The target is an archaeal Roadblock/LAMTOR2 domain-containing protein.

Target sequence: MSFHRFEPVMEKRLIDDLLALEGVICASLISPDGFAIESSGAKNDLSSMVNLFDLRPQNSMLTTVGENGTLIGIKLDSNHVIAVRCQVSCNLGLIRIELKKVAKSMYSIL

Starting nanobody, numbered sequentially along its chain: DVQLQASGGGSVQAGGSLRLSCVASQNNVFSYLAGWYRQVPGSQRERVALILEDRTMYAGSVEGRFTISRDNAKNSIYLQMNNLKPEDSAVYYCRAVYDNEYWGQGTQVTVSS

Predicted structure:
């Protein structure tokens, strides 16, 4: 029987689940050091979210809106970050809810 | 410009079958995440079936009746819909995420009792 060696597979699946949300074009799990551990979707570097959390250390969730879409990130108690980029016209409320669910699941397996 | 063209919708009696097709205008568009979503007027669009590199996912209401498949040589995905029910009536949209997000124009499925 396999032990916890499936954890990287579980992390990838959680990140892939974010891509199932309408409007999400990429998603990443980012280490506290700013390196992408798991990524799905379009090739976008979401690791800059770590810098934003450094500027706002009181926040566990940040949203930035730009011409190339919206970045949404959540920082876990482990200091990992889960981030997505979505289309400018996306359902932010749904994405934030699902991101919080994925973050809880991710923390339990990190 | 990448375009997705959905087809295969129509009218069928309950218990019947339909096969939806979605063709992409460029290669590799369906190579990562592709899927089918559906929408009834006045409701939010809902996920029906997804295909990724190494797994498929289905809404509970369609599991066992619908099958998603992918043919990369034809730049196409399909949705085989068996044992159709009136509640399956909707506009079905194909979606792909590769380098961006792409949507088809939709194809109407109507299931009469």
């Amino acid at each position: 029987m396999s032990f916890h060696r499936f954890e990287p597979v579980m992390e990838k699946r959680l990140i892939d689940d974010l891509l199932a949300l309408e409007g999400v074009i990429c998603a990443s799990l980012i280490s506290p050091d700013g390196f992408a551990i798991e990524s799905s979707g379009a090739k976008n570097d979401l690791s800059s979210m770590v810098n934003l959390f450094d500027l706002r250390p009181q926040n566990s969730m940040l949203t930035t809106v730009g011409e190339n879409g919206t970045l949404i990130g959540i920082k876990l108690d482990s200091n990992h970050v889960i981030a997505v980029r979505c289309q400018v016209s996306c359902n932010l409320g749904l994405i934030r809810i699902e991101l919080k669910k994925v973050a809880k699941s991710m923390y339990s397996i990190l | 410009d990448v375009q997705l063209q959905a087809s295969g919708g129509g009218s069928v009696q309950a218990g019947g079958s339909l096969r939806l097709s979605c063709v992409a205008s460029q290669n590799n568009v369906f190579s990562y995440l592709a899927g089918w979503y559906r929408q009834v007027p006045g409701s939010q669009r809902e996920r029906v079936a997804l295909i990724l590199e190494d797994r498929t996912m289905y809404a509970g209401s369609v599991e066992g009746r619908f099958t998603i498949s992918r043919d990369n040589a034809k730049n196409s995905i399909y949705l085989q819909m068996n044992n159709l029910k009136p509640e399956d009536s909707a506009v079905y949209y194909c979606r792909a995420v590769y380098d961006n997000e792409y949507w088809g124009q939709g194809t109407q499925v109507t299931v009469s009792s």

All structures and binding outcomes here are computational predictions, and none has been measured.

## Y98G in CDR3

With the starting nanobody as our reference, how does Y98G look for binding? Poor: predicted binding deteriorates, so Y98 stays. Both residues make a backbone hydrogen bond with target A42, so the contacts leave the loss unexplained. Perhaps glycine makes the loop too flexible.

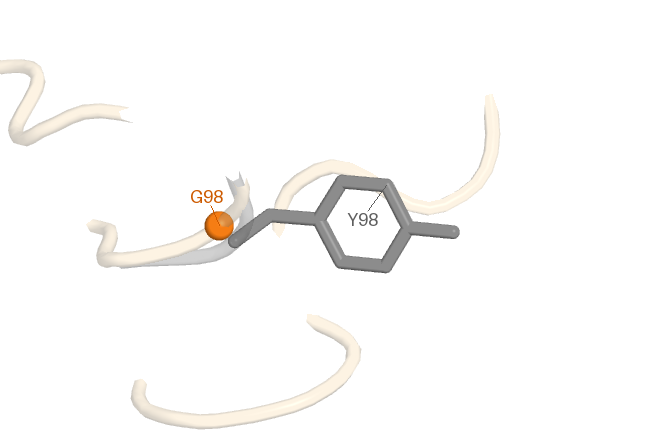
Y98G is shown with the old side chain gray and the new residue orange; target residues, blue in close-ups, are too distant to appear here. Here and below, any dashes link polar atoms that lie close in one sampled model; a bond that most other predictions lack is treated as absent in the text.

## E101Y in CDR3

Does the E101Y mutant gain or lose affinity? It loses a great deal in the prediction. In the reference, E101 rests against target G23 and hydrogen-bonds to its backbone. The mutant cannot be placed reliably on the target, possibly because a bulky ring cannot reproduce that close polar fit.

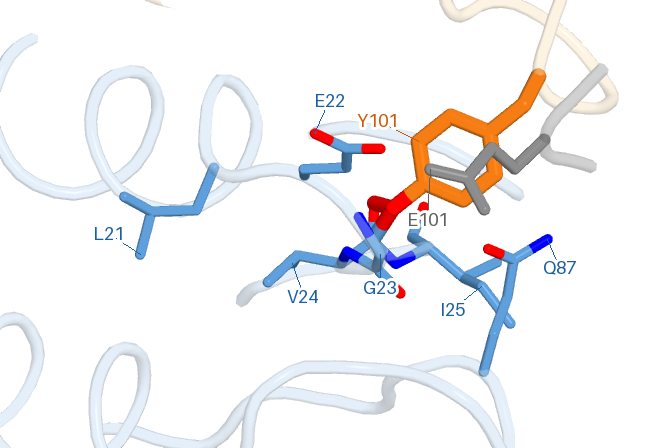
E101Y is shown with target L21, E22, G23, V24, I25 and Q87.

## D99N in CDR3

Up, down, or flat: binding after D99N? About flat, as computed, and we keep D99. Either side chain only grazes target A42, which suggests that this charge matters little.

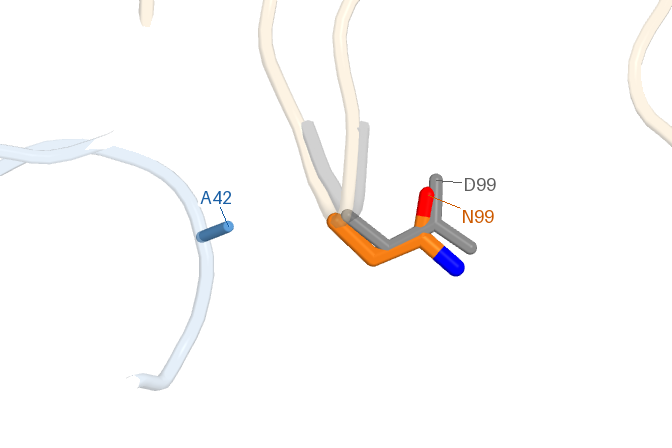
D99N is shown beside target A42.

## Y32F in CDR1

How does Y32F look? Very poor; modelled binding deteriorates sharply. Y32 lies against target G41, and removing just its hydroxyl leaves no dependable binding orientation. That packing contact alone does not explain so large an effect.

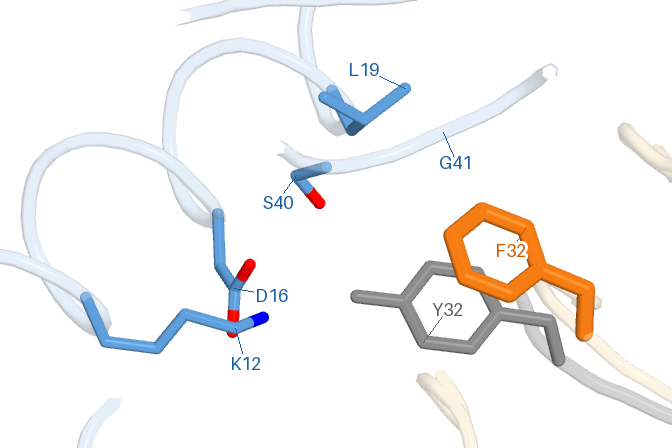
Y32F is shown with target K12, D16, L19, S40 and G41.

## R55Q in CDR2

Would you expect R55Q to gain or lose affinity? It loses predicted affinity. R55 forms a salt bridge with target D17 and leans on target R13 despite their like charges, whereas glutamine holds no lasting contact. Binder R47 now meets target A20, and binder E53 pairs with target K12, but these gains apparently fail to compensate.

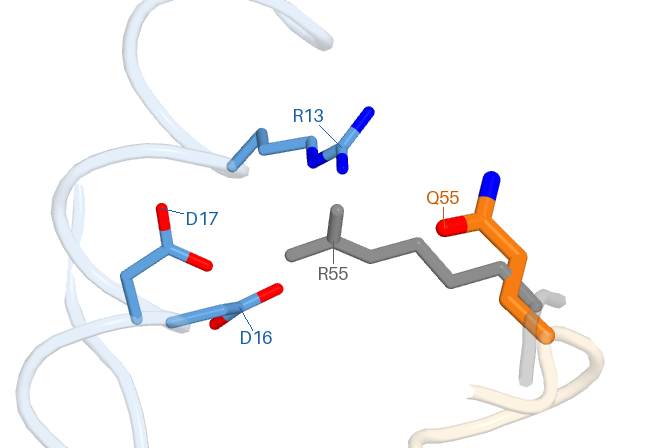
R55Q is shown with target R13, D16 and D17.

## L33E in CDR1

Up, down, or flat after L33E? Predicted binding goes far down. L33 makes a hydrophobic contact with target L19, while the mutant finds no convincing placement. Burying a carboxylate against that leucine is probably costly.

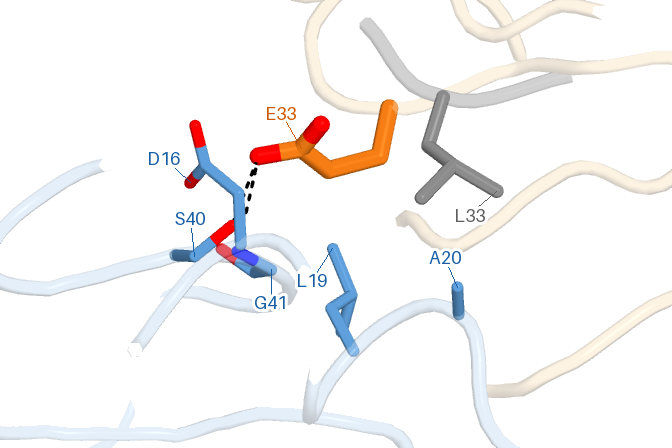
L33E is shown with target D16, L19, A20, S40 and G41.

## V97W in CDR3

What are the prospects for V97W? Very poor, with much weaker computed binding. V97 nestles against target L19 and I25; with tryptophan, the arrangement of the complex becomes uncertain. Both residues are hydrophobic, so size is the likely problem.

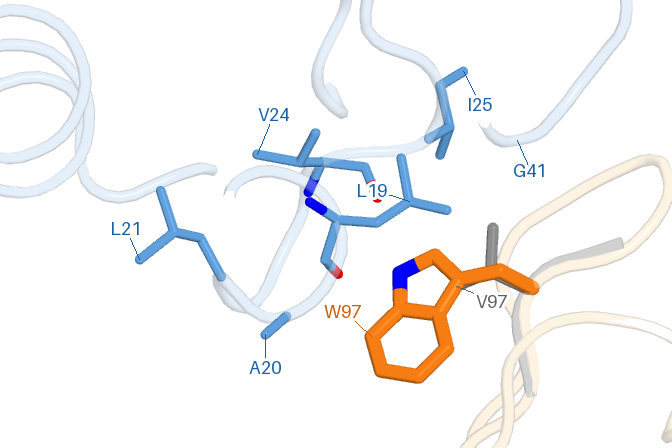
V97W, laid onto the reference pose, is shown with target L19, A20, L21, V24, I25 and G41.

## L52M in CDR2

Does L52M gain or lose affinity? It gains predicted affinity, and this mutant replaces the starting design as the reference. Methionine lies against target D16, as leucine does. Next door, salt bridges appear from binder E53 to target K12 and from binder D54 to target R13, although E53 also nears the like-charged D16. The flexible, unbranched side chain may let the loop settle against the target helix.

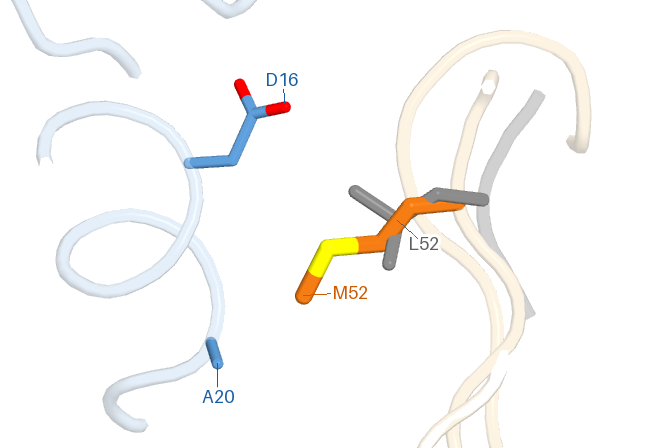
L52M is shown with target D16 and A20.

## V97L in CDR3

Which way does binding move with V97L? Down, in the model. Leucine still touches target L19 and I25, but the nanobody shifts. Its Y32 gains contact with target L19 and a hydrogen bond to the G41 backbone, while leaving A42. Binder L33 loses target A20, and binder E53 loses its salt bridge. Even a modestly larger side chain seems hard to accommodate.

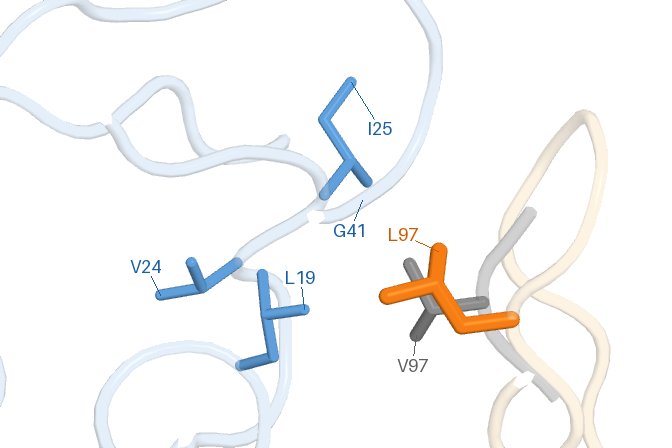
V97L is shown with target L19, V24, I25 and G41.

## L33A in CDR1

How does L33A look for binding? Poor; it is predicted to weaken. Leucine spans target L19 and A20, while alanine reaches only L19. The salt bridges from binder E53 and D54 also vanish, so the larger side chain may help position CDR2 in this reference.

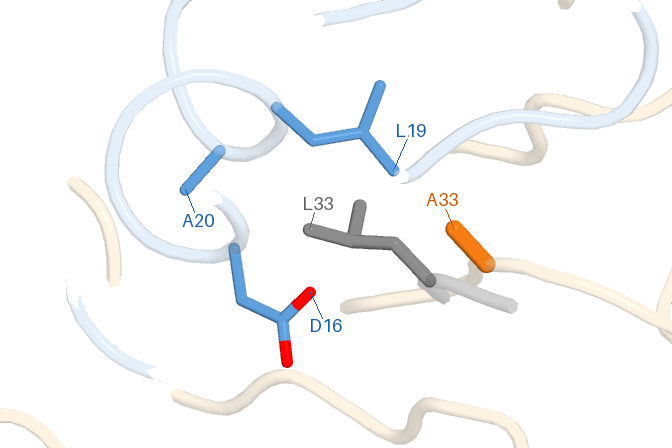
L33A is shown with target D16, L19 and A20.

## Y98L in CDR3

Is affinity gained or lost with Y98L? Lost, by the prediction. Y98 both presses against target A42 and bonds to it backbone to backbone, whereas leucine merely brushes it. Binder L33 also loses target A20, and binder E53 loses target K12. Since glycine also falls short, the ring may help brace the loop.

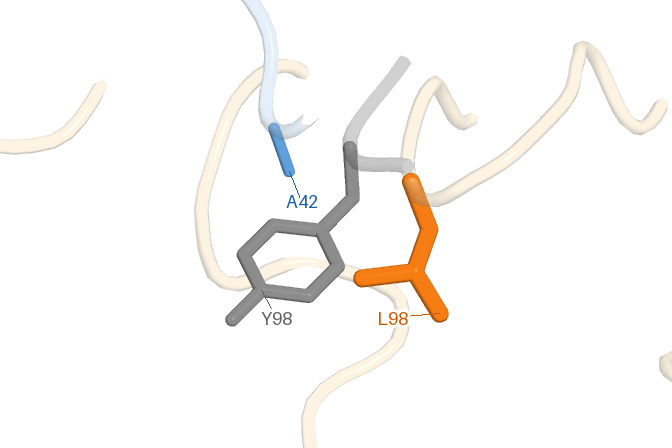
Y98L is shown beside target A42.

## E53R in CDR2

Up, down, or flat: binding after E53R? Up, as computed, and the reference now carries both L52M and E53R. Glutamate pairs with target K12 but sits near the negative D16. Arginine reverses this, pairing with D16 while approaching the positive K12. It also lies along target K12 and S40 and hydrogen-bonds to the S39 backbone, additions that plausibly tip the balance.

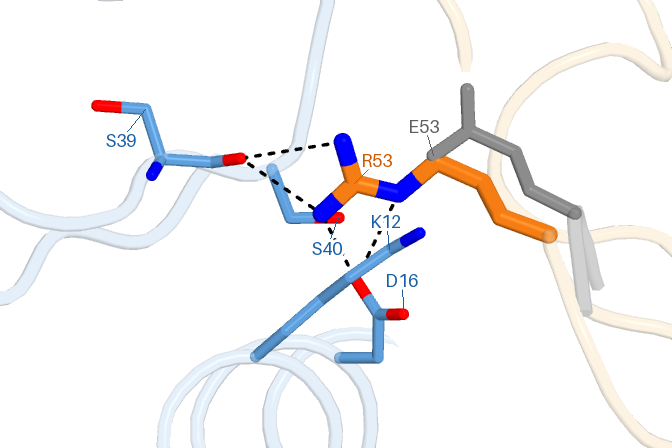
E53R is shown with target K12, D16, S39 and S40.

## R55Q alongside M52 and R53

How does R55Q look on this reference? Very poor: expected binding falls steeply. R55 still pairs with target D17 and rests on target R13, and this time the glutamine mutant has no trustworthy placement. The arginine at binder position 53 apparently cannot stand in for it.

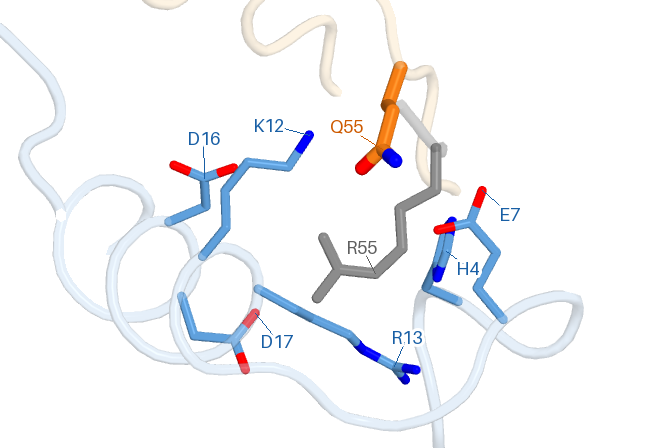
R55Q is shown with target H4, E7, K12, R13, D16 and D17.

## R53K in CDR2

Does R53K gain or lose affinity? It loses modelled affinity. Lysine sustains none of arginine's contacts with target K12, D16, S39 and S40, and binder R95 loses its hydrogen bond to the target A20 backbone. Positive charge alone seems insufficient; arginine's broad, hydrogen-bonding guanidinium group probably matters.

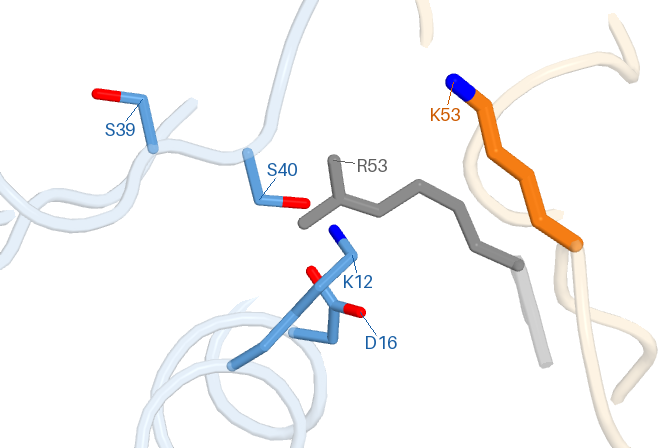
R53K is shown with target K12, D16, S39 and S40.

## L33A alongside M52 and R53

Up, down, or flat if we make L33A now? Roughly flat in the prediction, and L33 stays. Alanine again keeps target L19 and gives up A20. Binder R47 and R95 also lose A20, and binder R45 loses its packing against target E22. Perhaps R53 now anchors CDR2 well enough to make the leucine less important.

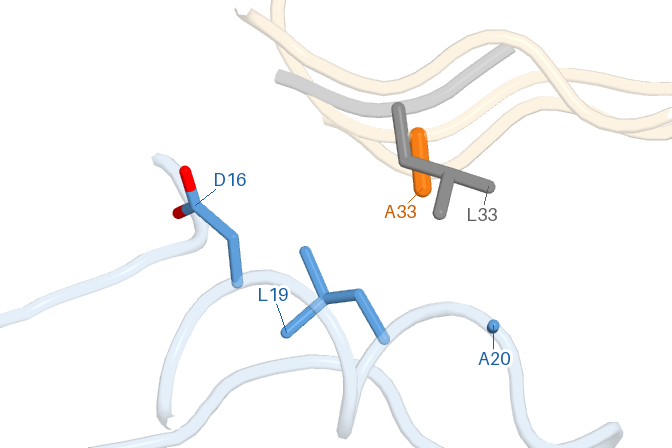
L33A is shown with target D16, L19 and A20.

## R95V in CDR3

What is the outlook for R95V? Very poor; computed binding deteriorates greatly. R95 hydrogen-bonds to the backbone of target L19, A20, L21 and V24, where a helix ends in a loop. Arginine suits the exposed carbonyls typical of such places. Valine's side chain cannot bond to them, which likely explains why no reliable complex emerges.

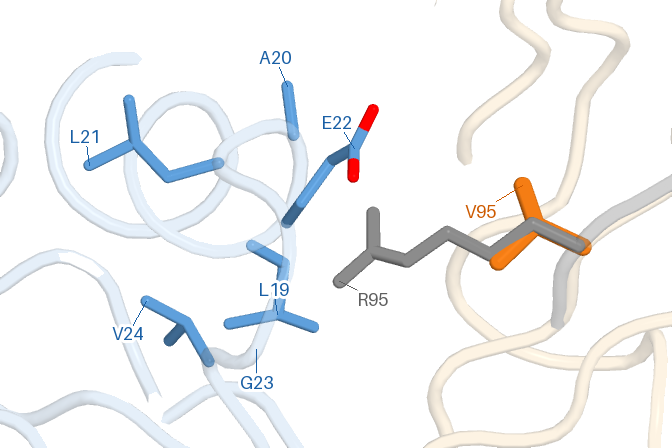
R95V, laid onto the reference pose, is shown with target L19 through V24.

## E101N in CDR3

Does E101N gain or lose affinity? It suffers a large predicted loss. Asparagine gives up glutamate's hydrogen bond and packing at target G23, and only skims target I25 and Q87. Binder Y37 loses its hydrogen bond to target A20, and both Y37 and R45 lose packing against target E22. With tyrosine also faring badly, glutamate's reach, charge or both appear important.

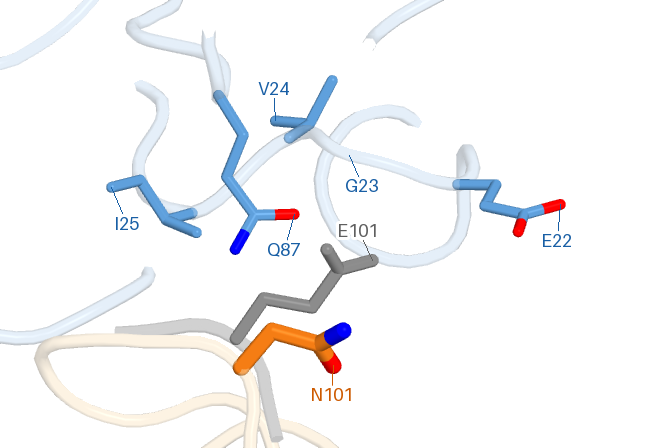
E101N is shown with target E22, G23, V24, I25 and Q87.

## What does this target want?

The best design carries L52M and E53R. It is predicted to bind far better than the start, with a confidently modelled interface.

Final sequence: DVQLQASGGGSVQAGGSLRLSCVASQNNVFSYLAGWYRQVPGSQRERVALIMRDRTMYAGSVEGRFTISRDNAKNSIYLQMNNLKPEDSAVYYCRAVYDNEYWGQGTQVTVSS

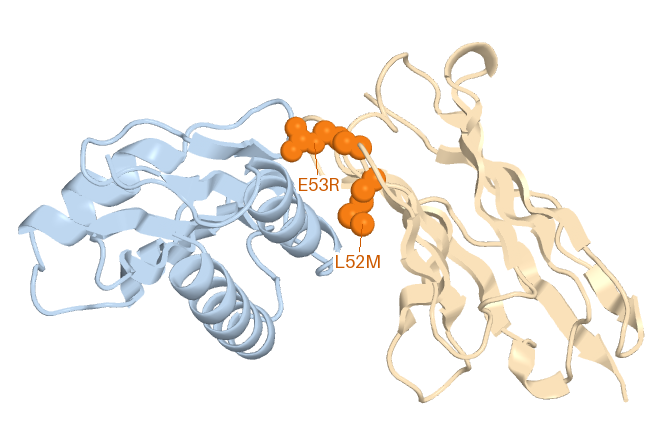
The final complex is shown with the target pale blue, the nanobody pale orange, and the side chains from L52M and E53R as orange spheres.

Along the target's charged helix, the predictions favor a binder with methionine at 52 and arginines at 53 and 55, the arginines pairing with target D16 and D17. At the helix end and the following loop, they favor binder R95 and E101, which hydrogen-bond to the target backbone. Binder Y37, R45 and W103 contact target E22, though no mutation tests them.

Around target L19 and I25, the preference is for compact hydrophobic side chains: valine at binder position 97 and leucine at 33, where alanine is tolerated once R53 is present. Near target G41 and A42, it is for tyrosines at binder positions 32 and 98.

The predictions argue against extra bulk at 97, a negative charge at 33, and the assumption that similar residues are interchangeable: Y32F, R53K and V97L all look conservative, and all weaken computed binding.